# Recognition of RecO by a minibinder

The target was the DNA repair protein RecO from the Parcubacteria group, possibly a single domain of it.

Target sequence: MLTLAIIIKKQNTNEYDQLISCYTKELGKITAIAKSILKHSSVQAMHLDVLNLVEFDLVGGSVGHRPWRGPAESGGWRMPIITGAQCAKPYLRIKSSLSSFAAASFFMEVLDKIIFDGEKDEDLWKFITETLEKLDSNSANLLSVFRNSQAELLKRLGYFPMIDRCVLCSLEMSPERDREGSQRASVSYGMRNTEGWSLSLEMGGALCRNCFLLGSRGMLLKTADWACLRRQAYLSSPDFSESPKEIRRSVLDGLFEYTFDTKFRSLDFLYQVVK

Starting binder: MDEPLDKIVKLIAEAFKDGDEEKLESLIEFMIEAFGFYNEDFYRDFFRDRFSKYMSEEDLEEILEKLFEVYKEENR

Predicted complex (target, then binder):
Amino acid sequence: MLTLAIIIKKQNTNEYDQLISCYTKELGKITAIAKSILKHSSVQAMHLDVLNLVEFDLVGGSVGHRPWRGPAESGGWRMPIITGAQCAKPYLRIKSSLSSFAAASFFMEVLDKIIFDGEKDEDLWKFITETLEKLDSNSANLLSVFRNSQAELLKRLGYFPMIDRCVLCSLEMSPERDREGSQRASVSYGMRNTEGWSLSLEMGGALCRNCFLLGSRGMLLKTADWACLRRQAYLSSPDFSESPKEIRRSVLDGLFEYTFDTKFRSLDFLYQVVK
Amino acid sequence: MDEPLDKIVKLIAEAFKDGDEEKLESLIEFMIEAFGFYNEDFYRDFFRDRFSKYMSEEDLEEILEKLFEVYKEENR
């Protein structure tokens, strides 16, 4: 069968063969065998590099989840074999900069560690491929593309927090201004009075000062972190004209690591290679 | 066309020379995770060849031992 795939990682199984972990358009996340790839200078070897978009020709195997088909069904299940591969997009701009490579590697690490095998998800496929295109096309806005894509991924996975009001008492963090001059509350101040407010990852949103002080569990955030969350919640525009002076860990990084209880080594790498 | 792996190997060699153990370990952990390594004997020769551009033979043996200590911890 033919499918588009993004190469996540490669592993040697023996002297000649590799296991190829990839995210595919038609089959979701799979692992496939590239036979005899290490024995020769194979044309397929050049196409199967990590972070290539490739067109696979696959044969055999049953891909996806099989909870009831244990070892006792030894003849009925096998890993698919790659019989043809041609690189459709090598993403050369991503690979020419360690910052872009680190950013792209974060999304590959999410696919590898968080996304279940064998679940076709055409919306996630489109999101990932569009994110890689953005990273490959505009290095001048790398941090903005990365942060917007992180937030969008959290929204798609259902883990972006509710930040417009307290999740316990419904107190609004930024109530609209009364009709004194017919102006609404300033969006630029979004989290203007965030003193004492916390973020509850368990409850999926903000806690006001009173609910936090009454023993509710929450994480105190800096004003900049609240501003980051508010921009991503209310301004869906990917077009930020202002570049940050210094790249630092954000609340979005923490949301991924806490929500999925996972260390993302691509994030550590990103903050070591950005300048 | 530059290979990301070669650039990462250079950064690891620089962190080793600088004595920055935290950066060194973090870079090695990322490299192992991102590229996936299976066979110590094959990858020892593979990395010896690549690190030899950036460091002395004495330093090569030390960096290879550190690399495979991290590899073994990641694959326990």

All structures and outcomes here were computed, with each verdict resting on a predicted interface rather than an experiment.

## The surface around RecO's Leu98, Phe101 and Phe269

Round 1 gave the binder methionine in place of Lys7, aspartate in place of Glu29 and aspartate in place of Gly36. On the target, Lys7 had hydrogen-bonded to the Ser96 backbone and leaned on Leu98, Glu29 had formed a salt bridge with Arg265, and Gly36 had grazed Lys10. The variant was predicted to bind far worse than the start. It had no reliable placement, though methionine's inability to donate that hydrogen bond may have mattered.

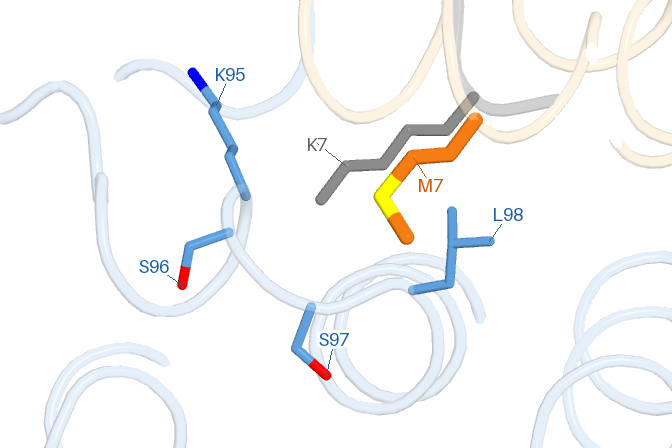
Methionine in place of Lys7 near RecO's Ser96 and Leu98, with the old side chain gray, the new one orange and target residues blue. In every panel, a dashed line is a polar contact in that particular model; only those that persist from model to model count as bonds in the text.

Round 2 introduced methionine in place of Lys23, alanine in place of Ser26 and methionine in place of Glu33. Lys23 had brushed the target's Gln272, Ser26 had hydrogen-bonded to it, and Glu33 had paired with Lys113 and Arg265 beside the acidic Glu109 and Asp112. Predicted binding was again far worse. The complex was too uncertain to reveal why.

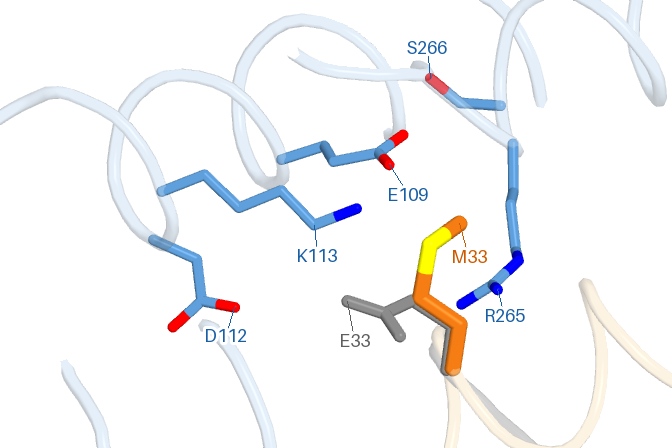
Methionine in place of Glu33, laid onto the earlier pose, near RecO's Glu109, Lys113 and Arg265.

In round 3 came serine in place of Leu27, tryptophan in place of Phe30 and isoleucine in place of Ala34. Leu27 had rested on the target's Phe269, Phe30 had nestled among Phe101, Ser105, Arg265, Ser266 and Phe269, and Ala34 had skimmed Ile8, Lys9 and Val50. This design, too, was predicted to bind far worse. No dependable pose emerged; the larger side chains perhaps crowded the interface.

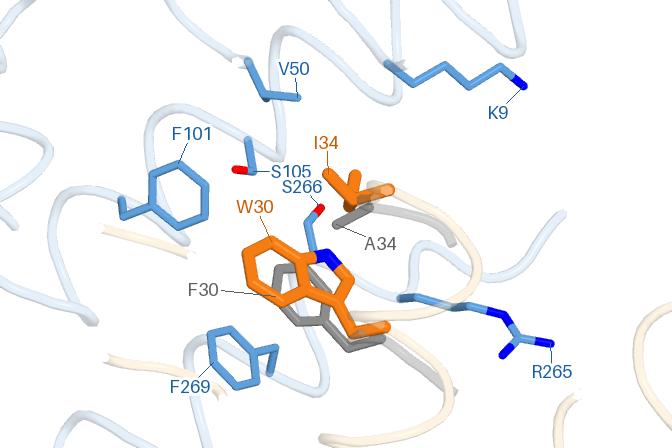
Tryptophan in place of Phe30 and isoleucine in place of Ala34, near RecO's Val50, Phe101 and Phe269.

Round 4 combined leucine in place of Pro4, alanine in place of Ser26 and methionine in place of Phe37. Pro4 had touched the target's Lys95 and Phe101, Ser26 had bonded to Gln272, and Phe37 had lacked a consistent partner. The variant was predicted to bind better, and all three mutations entered the current lead. Leu4 lay against RecO's Leu98 and Phe101, Ala26 met Asp268, and Met37 remained unengaged. Leucine plausibly covered the hydrophobic patch more fully, although its share of the gain was not isolated.

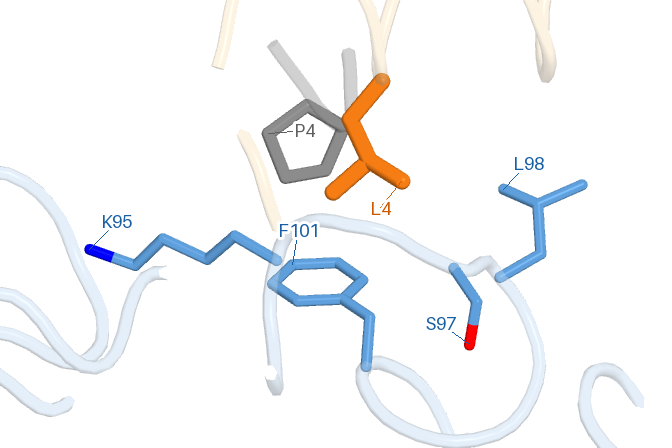
Leucine in place of Pro4, near RecO's Lys95, Leu98 and Phe101.

## The polar rim and adjoining surface

Round 5 tested asparagine in place of Glu22, valine in place of Lys23 and aspartate in place of Glu29. Glu22 had grazed the target's Gln272, Lys23 had lain against it, and Glu29 had paired with Arg265. The prediction was for far worse binding than the current lead. Asn22 lost contact, Val23 kept Gln272, and Asp29 touched Arg265 without a salt bridge, while the binder's Leu11 left RecO's Leu98. Valine's poor fit to helices may have contributed, but the contacts gave no clear cause.

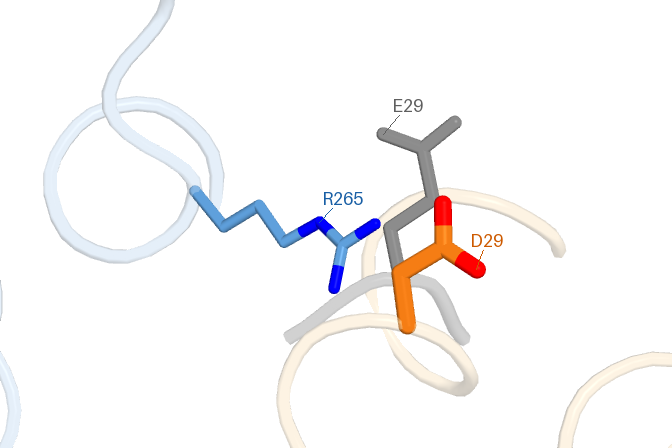
Aspartate in place of Glu29, beside RecO's Arg265.

Round 6 brought arginine in place of Glu29, aspartate in place of Glu33 and aspartate in place of Tyr38. Both glutamates had paired with the target's Arg265, Glu33 also with Lys113, while Tyr38 had brushed Lys10 and Asn12. Predicted binding was about the same, and the current lead stood. Arg29 faced the like charge of Arg265, Asp33 kept its bridge to that residue, and Asp38 touched Gln11 and hydrogen-bonded to the Asn12 backbone. Gains and losses may have cancelled.

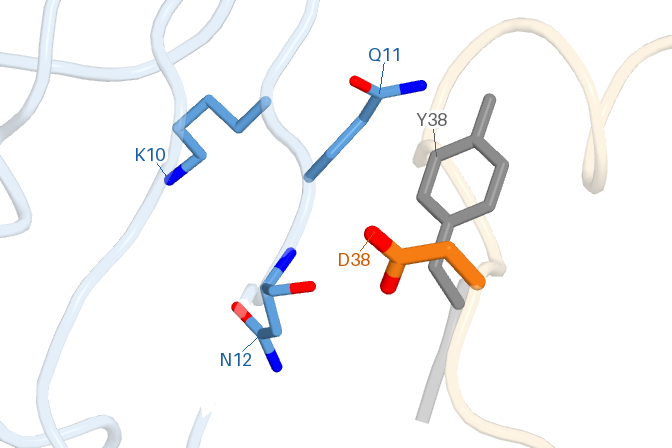
Aspartate in place of Tyr38, near RecO's Lys10, Gln11 and Asn12.

For round 7, the binder took isoleucine in place of Glu29, the partner of RecO's Arg265, and asparagine in place of Gly36, which had skimmed Lys10. The variant was predicted to bind about equally well and was not kept. Ile29 rested on Arg265, and Asn36 touched Lys10 and hydrogen-bonded to Asn12. The salt bridge from position 29 thus appeared dispensable, perhaps because water competes for exposed charges.

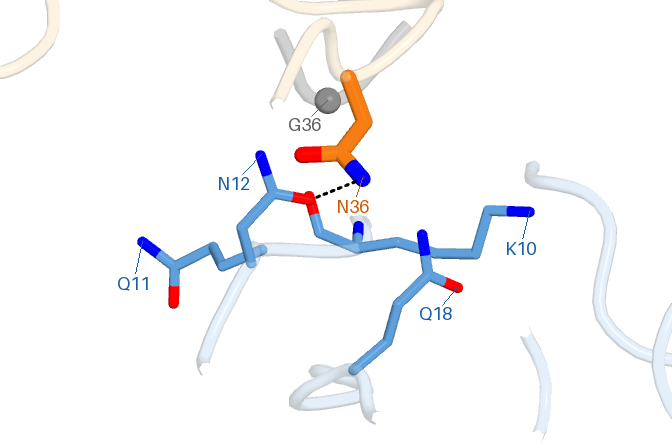
Asparagine in place of Gly36, near RecO's Lys10 and Asn12.

Round 8 paired leucine in place of Lys23 with glycine in place of Leu27. The old residues had lain against the target's Gln272 and Phe269, respectively. Binding was predicted to be better, and the pair joined the current lead. Leu23 retained Gln272, Gly27 hardly reached Phe269, and the binder's Leu11 now met that ring. Removing a side chain may have let the helices settle differently around it, though neither mutation was tested alone.

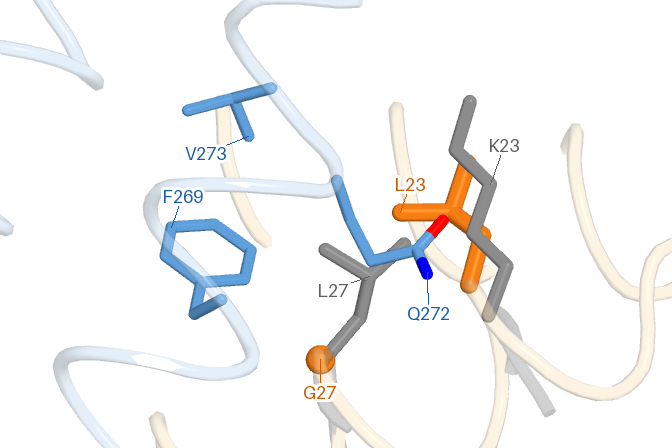
Glycine in place of Leu27 and leucine in place of Lys23, near RecO's Phe269 and Gln272.

## The aromatic pocket and its flanks

Round 9 placed tyrosine in place of Glu25, tyrosine in place of Phe30 and asparagine in place of Phe42. Glu25 had made no lasting contact, Phe30 had sat among the target's Phe101, Ala102, Ser105, Ser266 and Phe269, and Phe42 had grazed Asn12. The design was predicted to bind far worse. Tyr30 kept those neighbors and added a hydrogen bond to Ser105, while Tyr25 and Asn42 had no stable partners. That bond may not have repaid the cost of burying a hydroxyl.

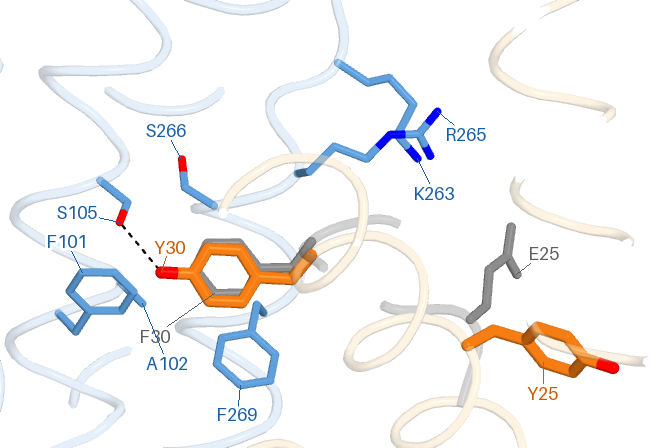
Tyrosine in place of both Phe30 and Glu25, near RecO's Phe101, Ser105 and Phe269.

Round 10 used serine in place of Met1, arginine in place of Leu4 and serine in place of Glu33. Met1 had touched the target's Asp49, Val50 and Lys95, Leu4 had covered Lys95 and Phe101, and Glu33 had met Glu109 and Arg265 while pairing with Lys113. Far worse binding was predicted. Both serines largely lost contact, and Arg4 bridged to Asp49 but sat near the positive Lys95. Lost packing and repulsion probably outweighed the new bridge.

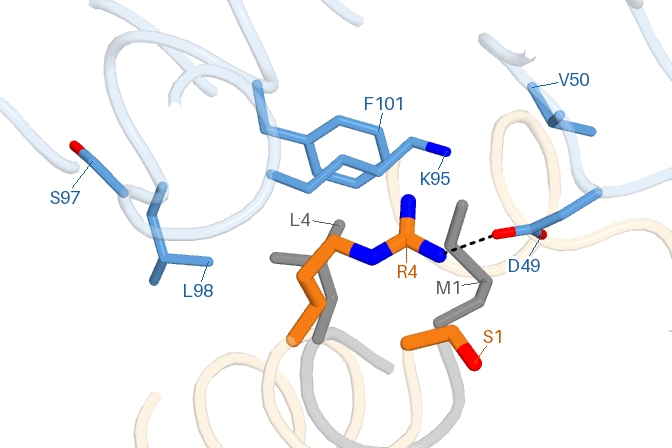
Arginine in place of Leu4 and serine in place of Met1, near RecO's Asp49, Lys95 and Phe101.

In round 11 the mutations were lysine in place of Leu4, tryptophan in place of Leu11 and isoleucine in place of Leu23. On the target, Leu4 had contacted Lys95 and Phe101, Leu11 had met Phe269, and Leu23 had met Gln272. The variant was predicted to bind far worse. Its placement was unreliable, but a positive charge beside Lys95 was again a suspect.

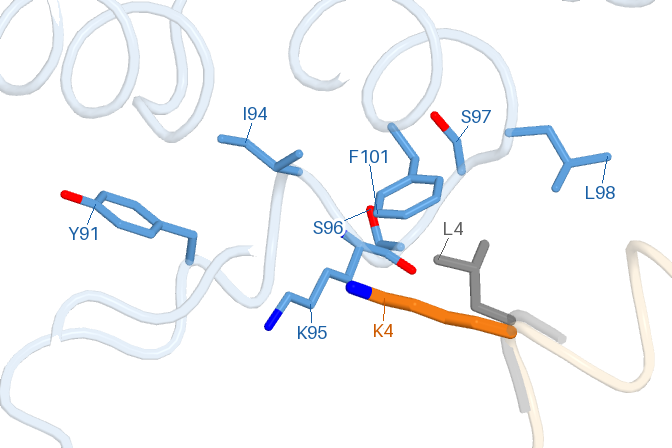
Lysine in place of Leu4, laid onto the earlier pose, near RecO's Lys95 and Phe101.

Round 12 involved asparagine in place of Lys7, leucine in place of Ile8 and tryptophan in place of Phe30. Lys7 had bonded to the target's Ser96 backbone, Ile8 had touched Leu98, and Phe30 had filled the pocket between Phe101 and Phe269. Predicted binding came out far worse. Asn7 and Leu8 preserved the old contacts, but Trp30 exchanged Ala102 for Arg265 and the binder shifted. The larger ring may have been too bulky to seat as deeply.

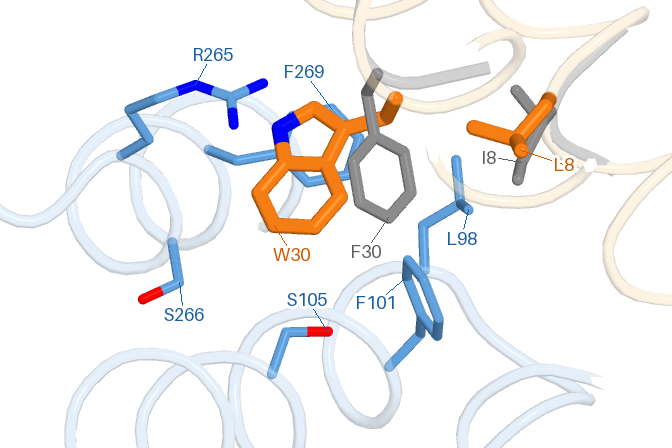
Tryptophan in place of Phe30 and leucine in place of Ile8, with the old binder laid onto the new pose, near RecO's Leu98, Phe101 and Phe269.

Round 13 substituted methionine in place of Phe30, proline in place of Glu33 and aspartate in place of Phe35. Phe30 had occupied the pocket, Glu33 had paired with the target's Lys113, and Phe35 had touched Phe101. This variant was predicted to bind worse. The binder moved, Met30 lost Ala102, Ser105 and Ser266, Pro33 disengaged, and Asp35 only brushed Gln11. An underfilled pocket and a proline within the helix were both plausible causes.

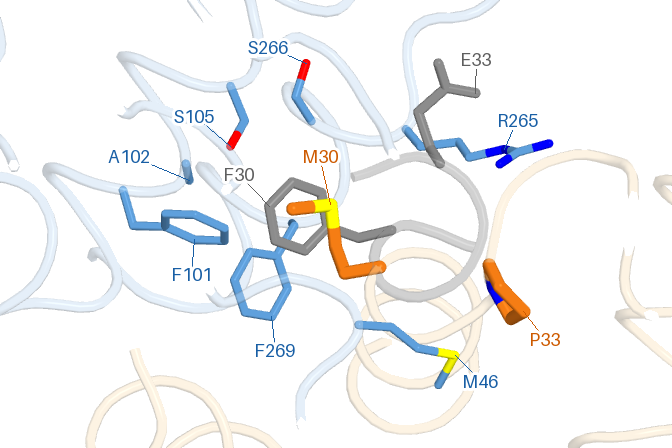
Methionine in place of Phe30 and proline in place of Glu33, near RecO's Phe101, Ser105 and Arg265.

## From RecO's Leu98 to Arg265

Round 14 tried serine in place of Lys7, phenylalanine in place of Ile8 and arginine in place of Glu29. Lys7 had bonded to the target's Ser96, Ile8 had rested on Leu98, and Glu29 had paired with Lys263 and Arg265. The prediction was for worse binding. Ser7 touched Leu98 without the hydrogen bond, Phe8 spread across Leu98, Phe101 and Phe269, and Arg29 faced Arg265. Since Arg29 had been tolerated in round 6, the changes in the first helix may have mattered more.

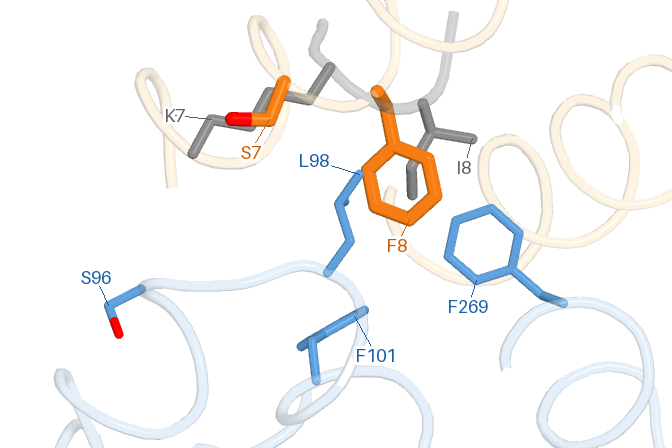
Phenylalanine in place of Ile8 and serine in place of Lys7, near RecO's Ser96, Leu98 and Phe101.

Round 15 featured histidine in place of Leu11, glycine in place of Leu23 and tryptophan in place of Glu29. Their predecessors had contacted, respectively, the target's Phe269, Gln272 and the Lys263–Arg265 pair. Predicted binding was essentially unchanged, so the current lead remained. His11 reached Leu98, Phe269 and Val273, Gly23 scarcely touched Gln272, and Trp29 lay on Arg265. Broader packing perhaps offset the lost salt bridges.

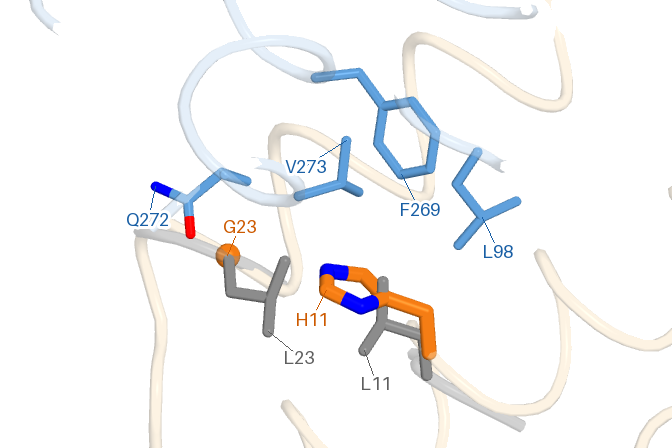
Histidine in place of Leu11 and glycine in place of Leu23, near RecO's Leu98, Phe269 and Gln272.

Round 16 set aspartate in place of Glu29, leucine in place of Glu33 and aspartate in place of Tyr43. Glu29 had bridged to the target's Lys263 and Arg265 near Asp268, Glu33 had paired with Lys113 close to Glu109 and Asp112, and Tyr43 had lacked a regular partner. The variant was predicted to bind better and became the current lead. Asp29 kept its bridges while clearing Asp268, Leu33 lay against Glu109, Arg265 and Ser266, and Asp43 made no lasting contact. Relief of acidic repulsion with packing preserved was a plausible reason, though Asp29 and an uncharged residue 33 had each appeared in poorer combinations.

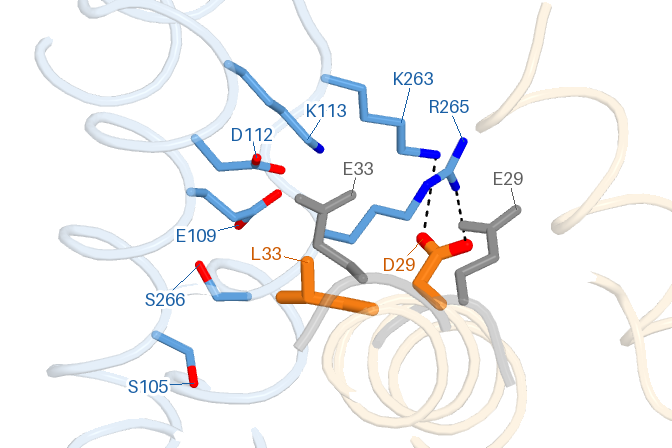
Leucine in place of Glu33 and aspartate in place of Glu29, near RecO's Glu109, Lys263 and Arg265.

## The assembled interface

The best design carried the mutations of rounds 4, 8 and 16. It was predicted to bind far better than the start, with a confidently modelled interface.

Final binder: MDELLDKIVKLIAEAFKDGDEELLEAGIDFMILAFGMYNEDFDRDFFRDRFSKYMSEEDLEEILEKLFEVYKEENR

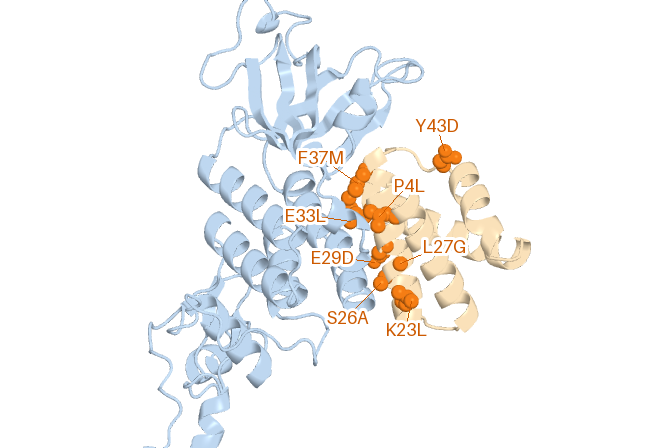
The final complex, with RecO pale blue, the binder pale orange and side chains differing from the start as orange spheres.

Because mutations always came in groups, the preferences at single positions remained inferences. The predictions favored phenylalanine at binder position 30, between RecO's Phe101 and Phe269; every variant with tryptophan, tyrosine or methionine there fared worse. They also favored a hydrophobic first helix, with Met1, Leu4, Ile8, Leu11 and the stem of Lys7 covering the target's Leu98, Phe101 and Phe269. Small residues at 26 and 27 suited the approach to Phe269, with leucine at 23 against Gln272.

At the charged rim, the predictions favored leucine at 33 and acidic partners for RecO's Arg265, supplied by the binder's Asp29, Glu73 and Glu74, although position 29 tolerated varied chemistry. The binder's Met37 and Tyr38 completed the final interface against the target's Lys10 and Val50. The changes to avoid, by these predictions, were a positive charge at 4, replacement of Lys7, Ile8 or Phe30, valine or isoleucine at 23, and serine or proline at 33.